# Substitutions in a nanobody against a putative gamma-glutamylcyclotransferase

The target is a putative gamma-glutamylcyclotransferase from Lachnospiraceae.

Target sequence: MNNHKAKTQLETSQKLTAPYLFTYGTFRHPYVQKHILGRVIEGQEAVLEGYTINCAGQYYDIIEKADANVPGVILPLTEEELDRADIWEDVPLYKRCRKKVRIANGFVTAIVYVKTNRTEPFIELTDYASLSQLSEEKLKEAIDACVASHPELQNMHKQK

Starting nanobody, numbered sequentially along the chain: QVQLQESGGGLVQAGGSLRLTCALSERIDSFRLLGWFRQPPGKEREFVASLRWSSGTTHYTDSVKGRFTISRDNAENTLYLQMNSLKTEDTAVYYCAAINFGDSVIIDGLAYWGQGTQVTVSS

All structures and binding outcomes described here are computed predictions, and none has been measured experimentally.

## Gly102→Phe

Gly102, in the binder's CDR3, hydrogen-bonds through its backbone to target Thr26 and Trp88. The Gly102→Phe substitution greatly decreases the binder's predicted affinity. The backbone bonds survive and the ring meets target Glu89, Asp90 and Tyr94, but binder Arg32 loses its contacts with Glu89 and Asp90. The ring probably crowds this site, and the starting sequence remains the working design.

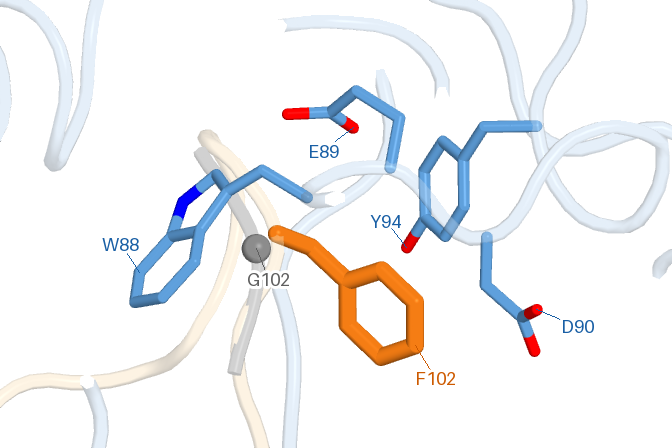
Gly102→Phe, with the old residue in gray, the new in orange, and target Trp88, Glu89, Asp90 and Tyr94 in blue. Throughout, dashed lines are the polar contacts of just the one model drawn; the text follows the consensus of the predictions, so the two can differ.

## Asp103→Ser and Ser104→Gly

In CDR3, Asp103 hydrogen-bonds to target Thr23 and the backbone of Gly25, Thr26 and Phe27, while binder Ser104 lies among target Tyr24, Tyr60 and Tyr94. With serine and glycine in their places, predicted affinity moves downward. Ser103 bonds to target Glu89 but lacks the aspartate's side-chain network, and Gly104 keeps only a backbone bond to target Tyr60. This mutant alone cannot apportion the loss.

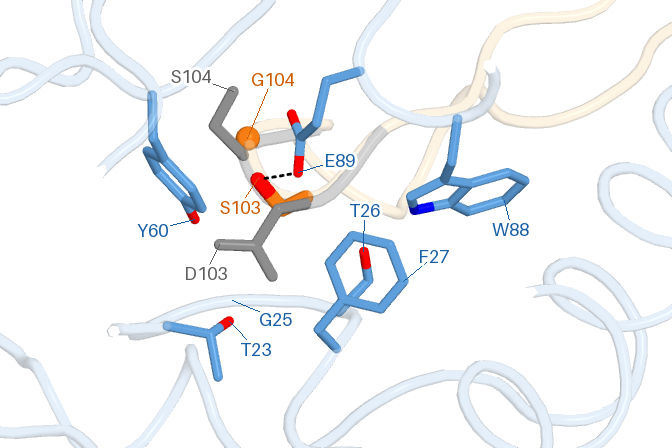
Asp103→Ser and Ser104→Gly, with target Thr23, Gly25, Thr26, Phe27, Tyr60 and Glu89.

## Ser30→Ala and Asp103→Thr

Ser30 in CDR1 only grazes target Gln58, whereas binder Asp103 grips the target segment from Thr23 to Phe27. Modelled binding deteriorates after the paired substitution. Ala30 gains contact with target Gln58 and a backbone bond to Tyr59, but Thr103 retains only a backbone bond to target Glu89. Losing that grip is the likelier cause.

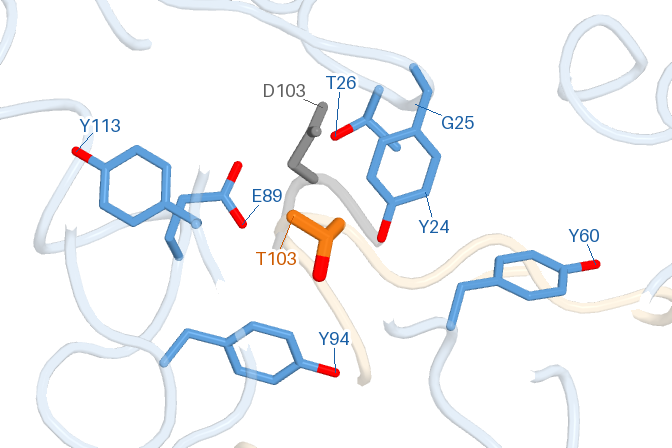
Asp103→Thr, with target Tyr24, Gly25, Thr26 and Glu89.

## Asp103→Thr

Here the binder's aspartate, with its bonds to target residues 23 to 27, is replaced alone. The change decreases predicted affinity. Thr103 touches target Tyr24 and bonds to Glu89, but the original network is gone, so the loss does not require Ala30. A carboxylate can accept hydrogen bonds from a run of backbone amides, a role that a hydroxyl apparently cannot fill.

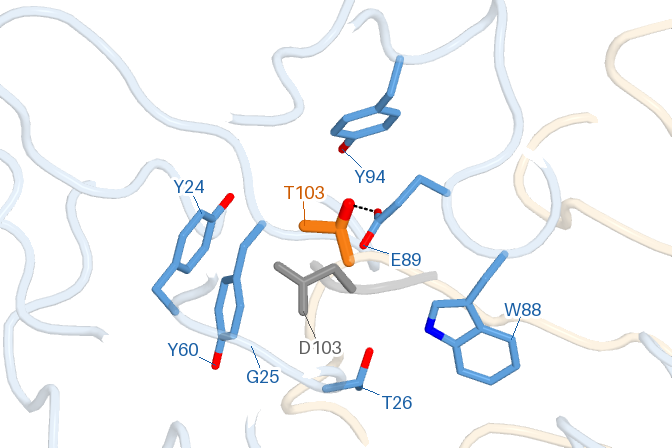
Asp103→Thr, with target Tyr24, Gly25, Thr26, Trp88 and Glu89.

## Leu33→Val

Leu33 in CDR1 rests against Ala145 and Ser149 on a target helix. Under Leu33→Val, computed affinity hardly moves. The shorter valine only brushes Ser149, suggesting that the leucine's contacts contribute little. The working design keeps leucine.

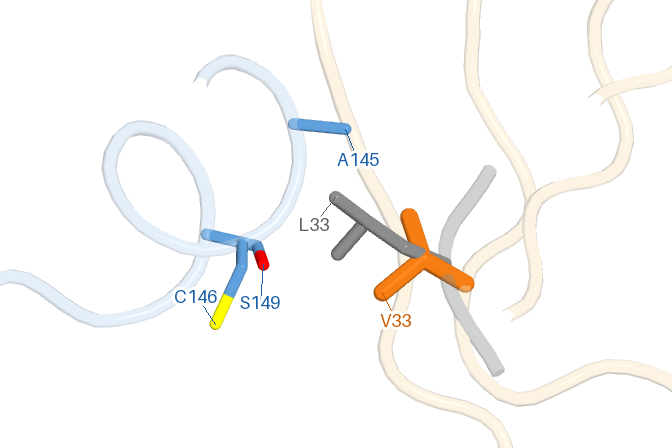
Leu33→Val, with target Ala145, Cys146 and Ser149.

## Arg32→Ser and Leu110→Tyr

Arg32 in CDR1 contacts target Tyr59, Glu89 and Asp90, and Leu110 in CDR3 lies against target Lys138 and Leu139. Predicted binding deteriorates after these substitutions. Ser32 keeps only a hydrogen bond to Tyr59, while Tyr110 retains the leucine's partners and adds target Ala142. Removing a positive charge beside acidic residues may be the cost, although neither change is tested alone.

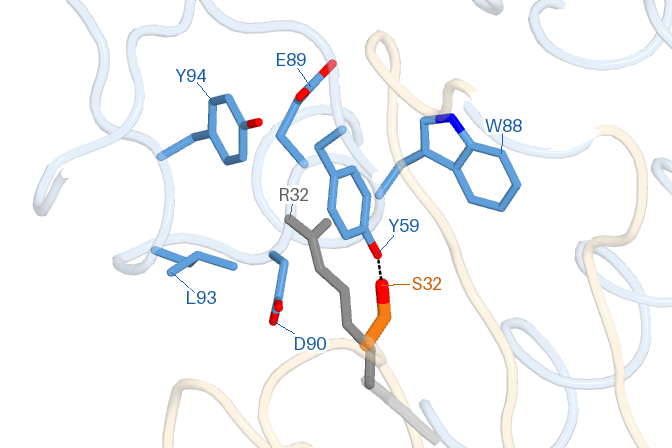
Arg32→Ser, with target Tyr59, Glu89 and Asp90.

## Phe101→Leu and Ile107→Glu

In CDR3, Phe101 touches target Trp88 and Cys146, and Ile107 touches target Gln133, Leu134 and Leu139. Together the substitutions leave predicted affinity about the same. Leu101 keeps the ring's partners, adding target Ala142 and a backbone bond to Tyr59, while Glu107 holds only Gln133. Both changes may be tolerated, or their effects may cancel. Neither is carried forward.

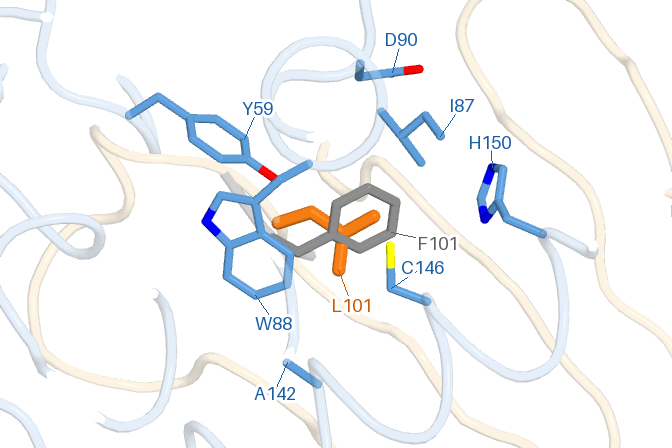
Phe101→Leu, with target Tyr59, Trp88, Ala142 and Cys146.

## Asp103→Ser

Binder Asp103, besides bonding to target residues 23 to 27, sits near the like charge of target Glu89. Under Asp103→Ser alone, modelled affinity moves downward. Serine bonds to Glu89 and keeps backbone bonds to target Thr26, but loses Thr23 and Gly25. Relieving the repulsion seems insufficient to repay the lost network.

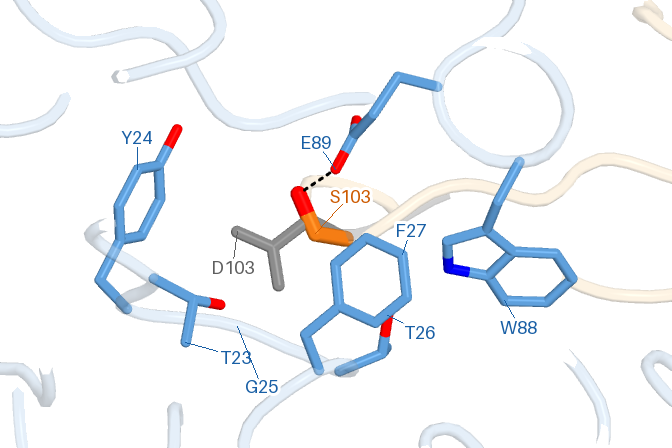
Asp103→Ser, with target Thr23, Gly25, Thr26, Phe27 and Glu89.

## Asp103→Phe

An aromatic ring now replaces the binder carboxylate held by target Thr23 and the adjoining backbone. Predicted binding deteriorates. Phe103 makes broad contact with target Tyr24, Gly25, Phe27, Glu89, Tyr94 and Tyr113, but its side chain forms no hydrogen bonds. Filling this polar site appears to matter less than satisfying its donors.

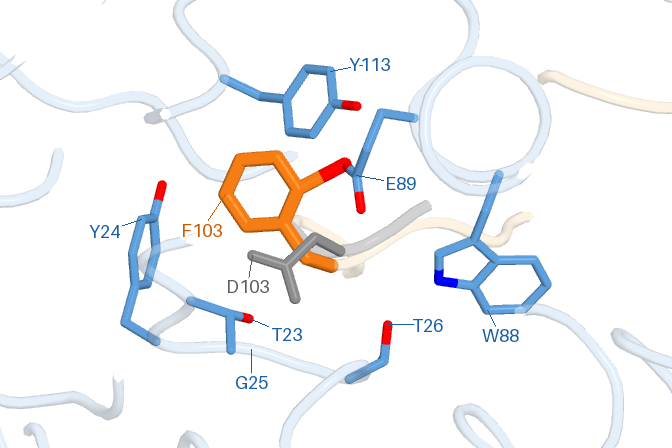
Asp103→Phe, with target Thr23, Tyr24, Gly25, Glu89 and Tyr113.

## Asp103→Lys and Asp108→Trp

This mutant replaces two CDR3 aspartates: Asp103, bonded to target residues 23 to 27, and Asp108, which scarcely reaches target Lys138. The pair sharply decreases predicted affinity. Lys103 touches target Tyr24, Glu89 and Tyr113 without forming a salt bridge, and Trp108 meets target Gln58. A positive group probably suits the backbone amides poorly, though the tryptophan may share responsibility.

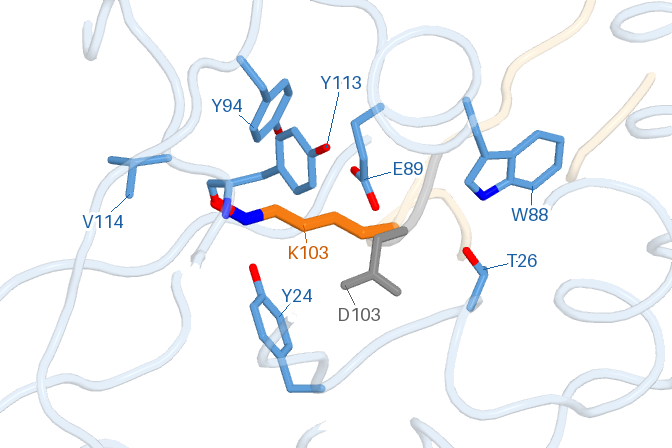
Asp103→Lys, with target Tyr24, Thr26, Glu89 and Tyr113.

## Asn100→Arg

Asn100 in CDR3 touches and hydrogen-bonds to target Tyr59. Under Asn100→Arg, predicted affinity moves upward. Arginine still lies against Tyr59 and now bonds to target Gln58, although neither it nor binder Arg32 retains a hydrogen bond to Tyr59. Its longer reach plausibly engages more of this target loop. Arg100 enters the working design.

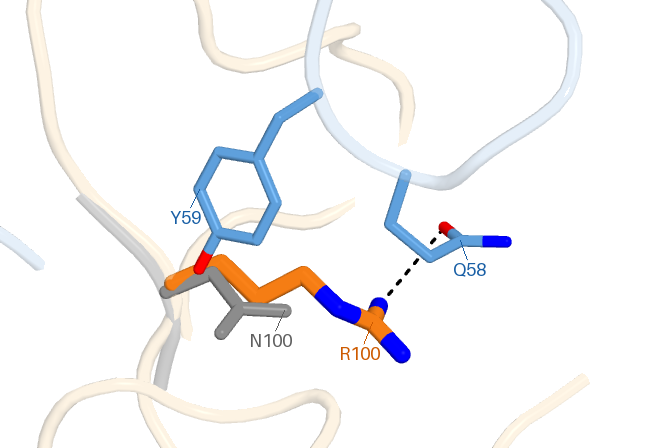
Asn100→Arg, with target Gln58 and Tyr59.

## Ser104→Met and Leu110→Ile

Binder Ser104 hydrogen-bonds to target Tyr60 and Tyr94, while binder Leu110 now touches target Lys138, Leu139 and Ala142. Computed binding deteriorates after the two substitutions. Ile110 keeps the same partners. Met104 reaches target Tyr113 but gives up the hydroxyl's bonds, and binder Asp103 fits less closely against target Thr23. Bulk at 104 may disturb its neighbor, but an effect of Ile110 cannot be excluded.

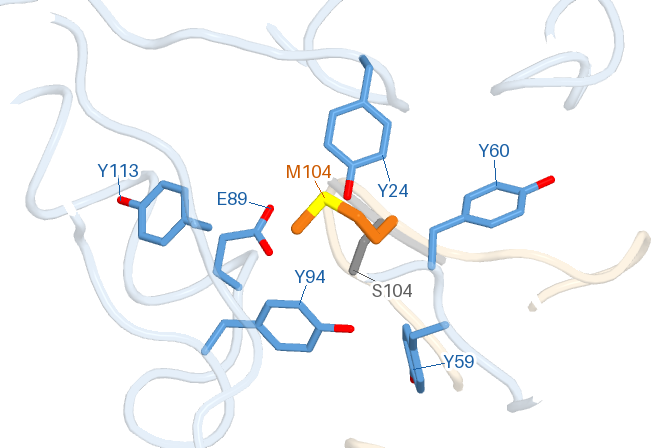
Ser104→Met, with target Tyr24, Tyr60, Tyr94 and Tyr113.

## Phe101→Tyr and Ser104→Gly

Binder Phe101 sits against target Trp88 and Cys146, and binder Ser104 among target Tyr24, Tyr60 and Tyr94. The combined change increases predicted affinity. Tyr101 keeps the same partners, Gly104 retains only its backbone bond to Tyr60, and binder Asp103 gains a bond to the backbone of target Tyr24. Glycine might let the aspartate settle better, but this pair cannot assign credit. Both substitutions join Arg100 in the working design.

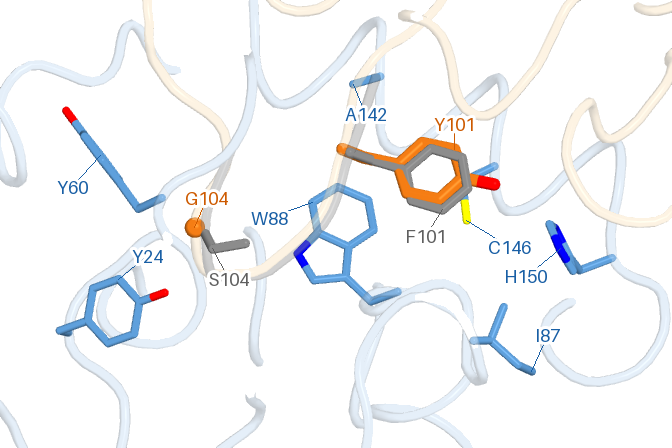
Phe101→Tyr and Ser104→Gly, with target Tyr24, Tyr60, Trp88 and Cys146.

## Tyr101→Phe

This reversion removes the hydroxyl from binder Tyr101, beside target Trp88 and Cys146, and leaves Gly104 in place. Predicted affinity moves downward. The ring's partners are unchanged, while binder Arg52 trades a bond to the backbone of target Ser149 for a salt bridge with Asp90. Tyrosine thus seems to help in this background and is kept, though its own contacts do not explain why.

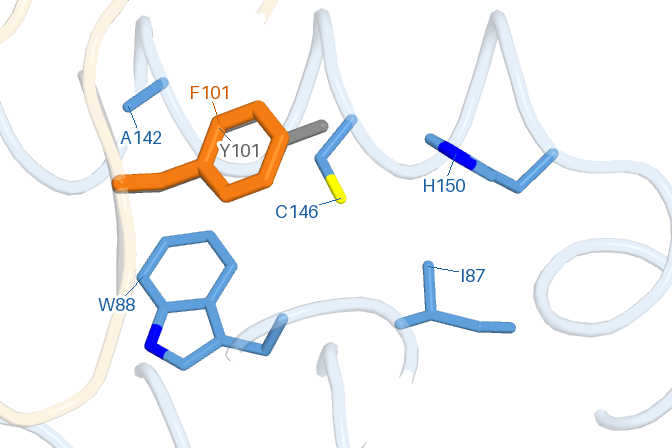
Tyr101→Phe, with target Ile87, Trp88, Ala142, Cys146 and His150.

## Phe31→Leu and Ser50→Thr

Phe31 in CDR1 and Ser50 in CDR2 make only glancing contact with target Tyr59 and Ser149, respectively. Modelled binding deteriorates after their replacement. Leu31 has no lasting contact with the target, while Thr50 rests against Ser149 and binder Arg52 loses its bond to that residue's backbone. The added methyl may displace Arg52, or Phe31 may support the shape of CDR1; the contacts do not settle the matter.

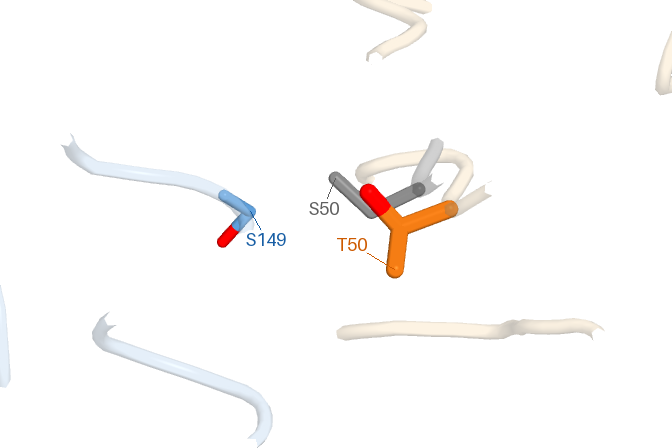
Ser50→Thr, with target Ser149.

## Tyr101→Phe and Ala111→Leu

The reversion beside target Trp88 and Cys146 is now paired with a substitution at CDR3 Ala111, which touches only target Glu141. Together they increase predicted affinity. Leu111 spans target Glu141, Ala142 and Ala145, and Phe101 adds target Asp90 and His150 to its partners. Because the reversion alone is unfavorable in the same background, the gain points to leucine, which probably covers the helix's small nonpolar side chains better than alanine can. Both substitutions are carried forward.

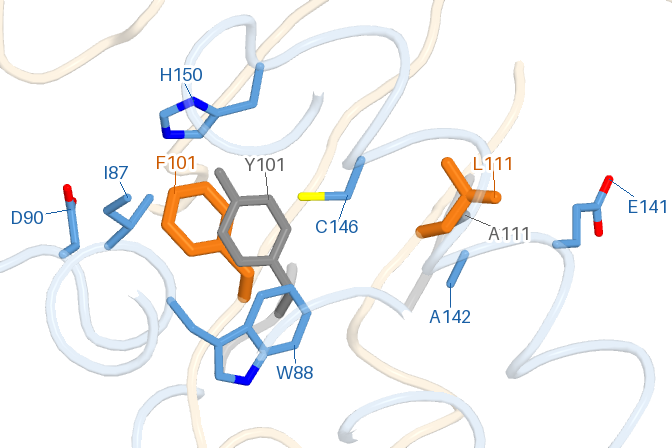
Tyr101→Phe and Ala111→Leu, with target Trp88, Asp90, Glu141, Ala142, Cys146 and His150.

## Arg32→His and Leu33→Trp

In the working design, Arg32 touches target Tyr59 and forms a salt bridge with Asp90, while binder Leu33 contacts target Ser149 and His150. Under these CDR1 substitutions, predicted affinity moves steeply downward. His32 bonds to Tyr59 and touches target Leu93, but the salt bridge is gone. Trp33 contacts only His150, and binder Ser50 and Arg52 lose their hydrogen bonds to Ser149 and His150. Lost charge pairing and crowding of CDR2 may both contribute, and neither substitution is kept.

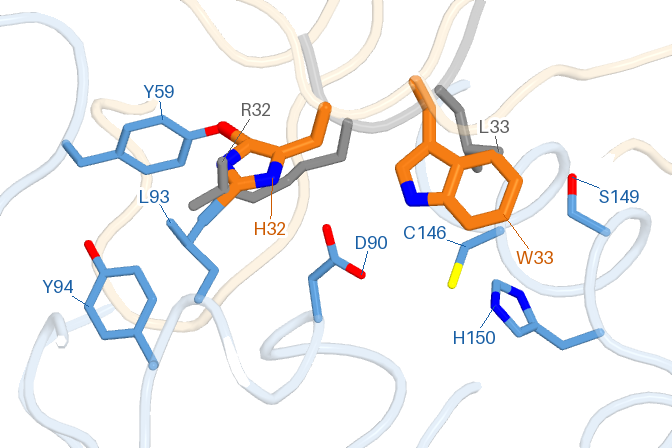
Arg32→His and Leu33→Trp, with target Tyr59, Asp90, Leu93, Ser149 and His150.

## Asn100→Arg, Ser104→Gly and Ala111→Leu together

The best design overall carries these three substitutions, with position 101 back at its original phenylalanine. Its predicted binding is far better than that of the starting nanobody, and its interface is modelled with confidence.

Final sequence: QVQLQESGGGLVQAGGSLRLTCALSERIDSFRLLGWFRQPPGKEREFVASLRWSSGTTHYTDSVKGRFTISRDNAENTLYLQMNSLKTEDTAVYYCAAIRFGDGVIIDGLLYWGQGTQVTVSS

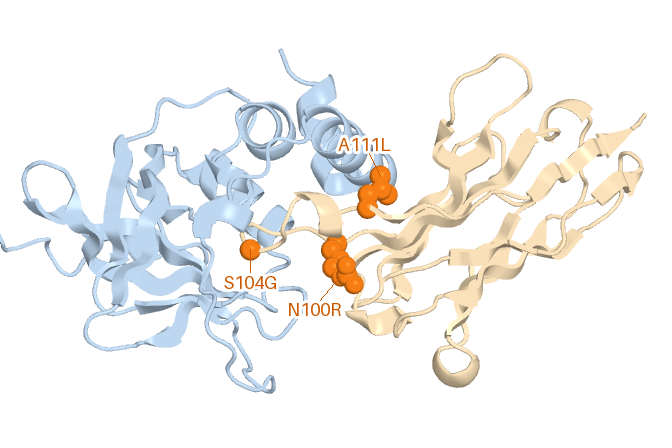
The whole final complex, with the target in pale blue, the binder in pale orange, and Asn100→Arg, Ser104→Gly and Ala111→Leu marked by orange spheres.

The predictions favor a binder anchored by CDR3, with glycine at 102 and aspartate at 103 bonding to target Thr23 and the backbone from Tyr24 to Phe27. Serine, threonine and phenylalanine are each disfavored at 103, as is lysine in the pair tested. A ring at 102 is strongly disfavored. Position 104 appears to suit a small residue, although glycine has no separately demonstrated advantage over serine.

Around this anchor, the predictions favor arginine at binder position 100, reaching target Gln58 and Tyr59, and leucine at 111, covering the target helix from Glu141 to Ala145. Binder position 101 suits a largely hydrophobic side chain against target Trp88 and Cys146; tyrosine outperforms phenylalanine alongside Gly104 and Ala111 but is untested with Leu111. Paired substitutions suggest, less firmly, keeping binder Arg32 near target Asp90 and a modest aliphatic residue at 33. Larger side chains are best avoided wherever their new contacts come at the expense of the aspartate's network or the polar contacts around target Asp90, Ser149 and His150.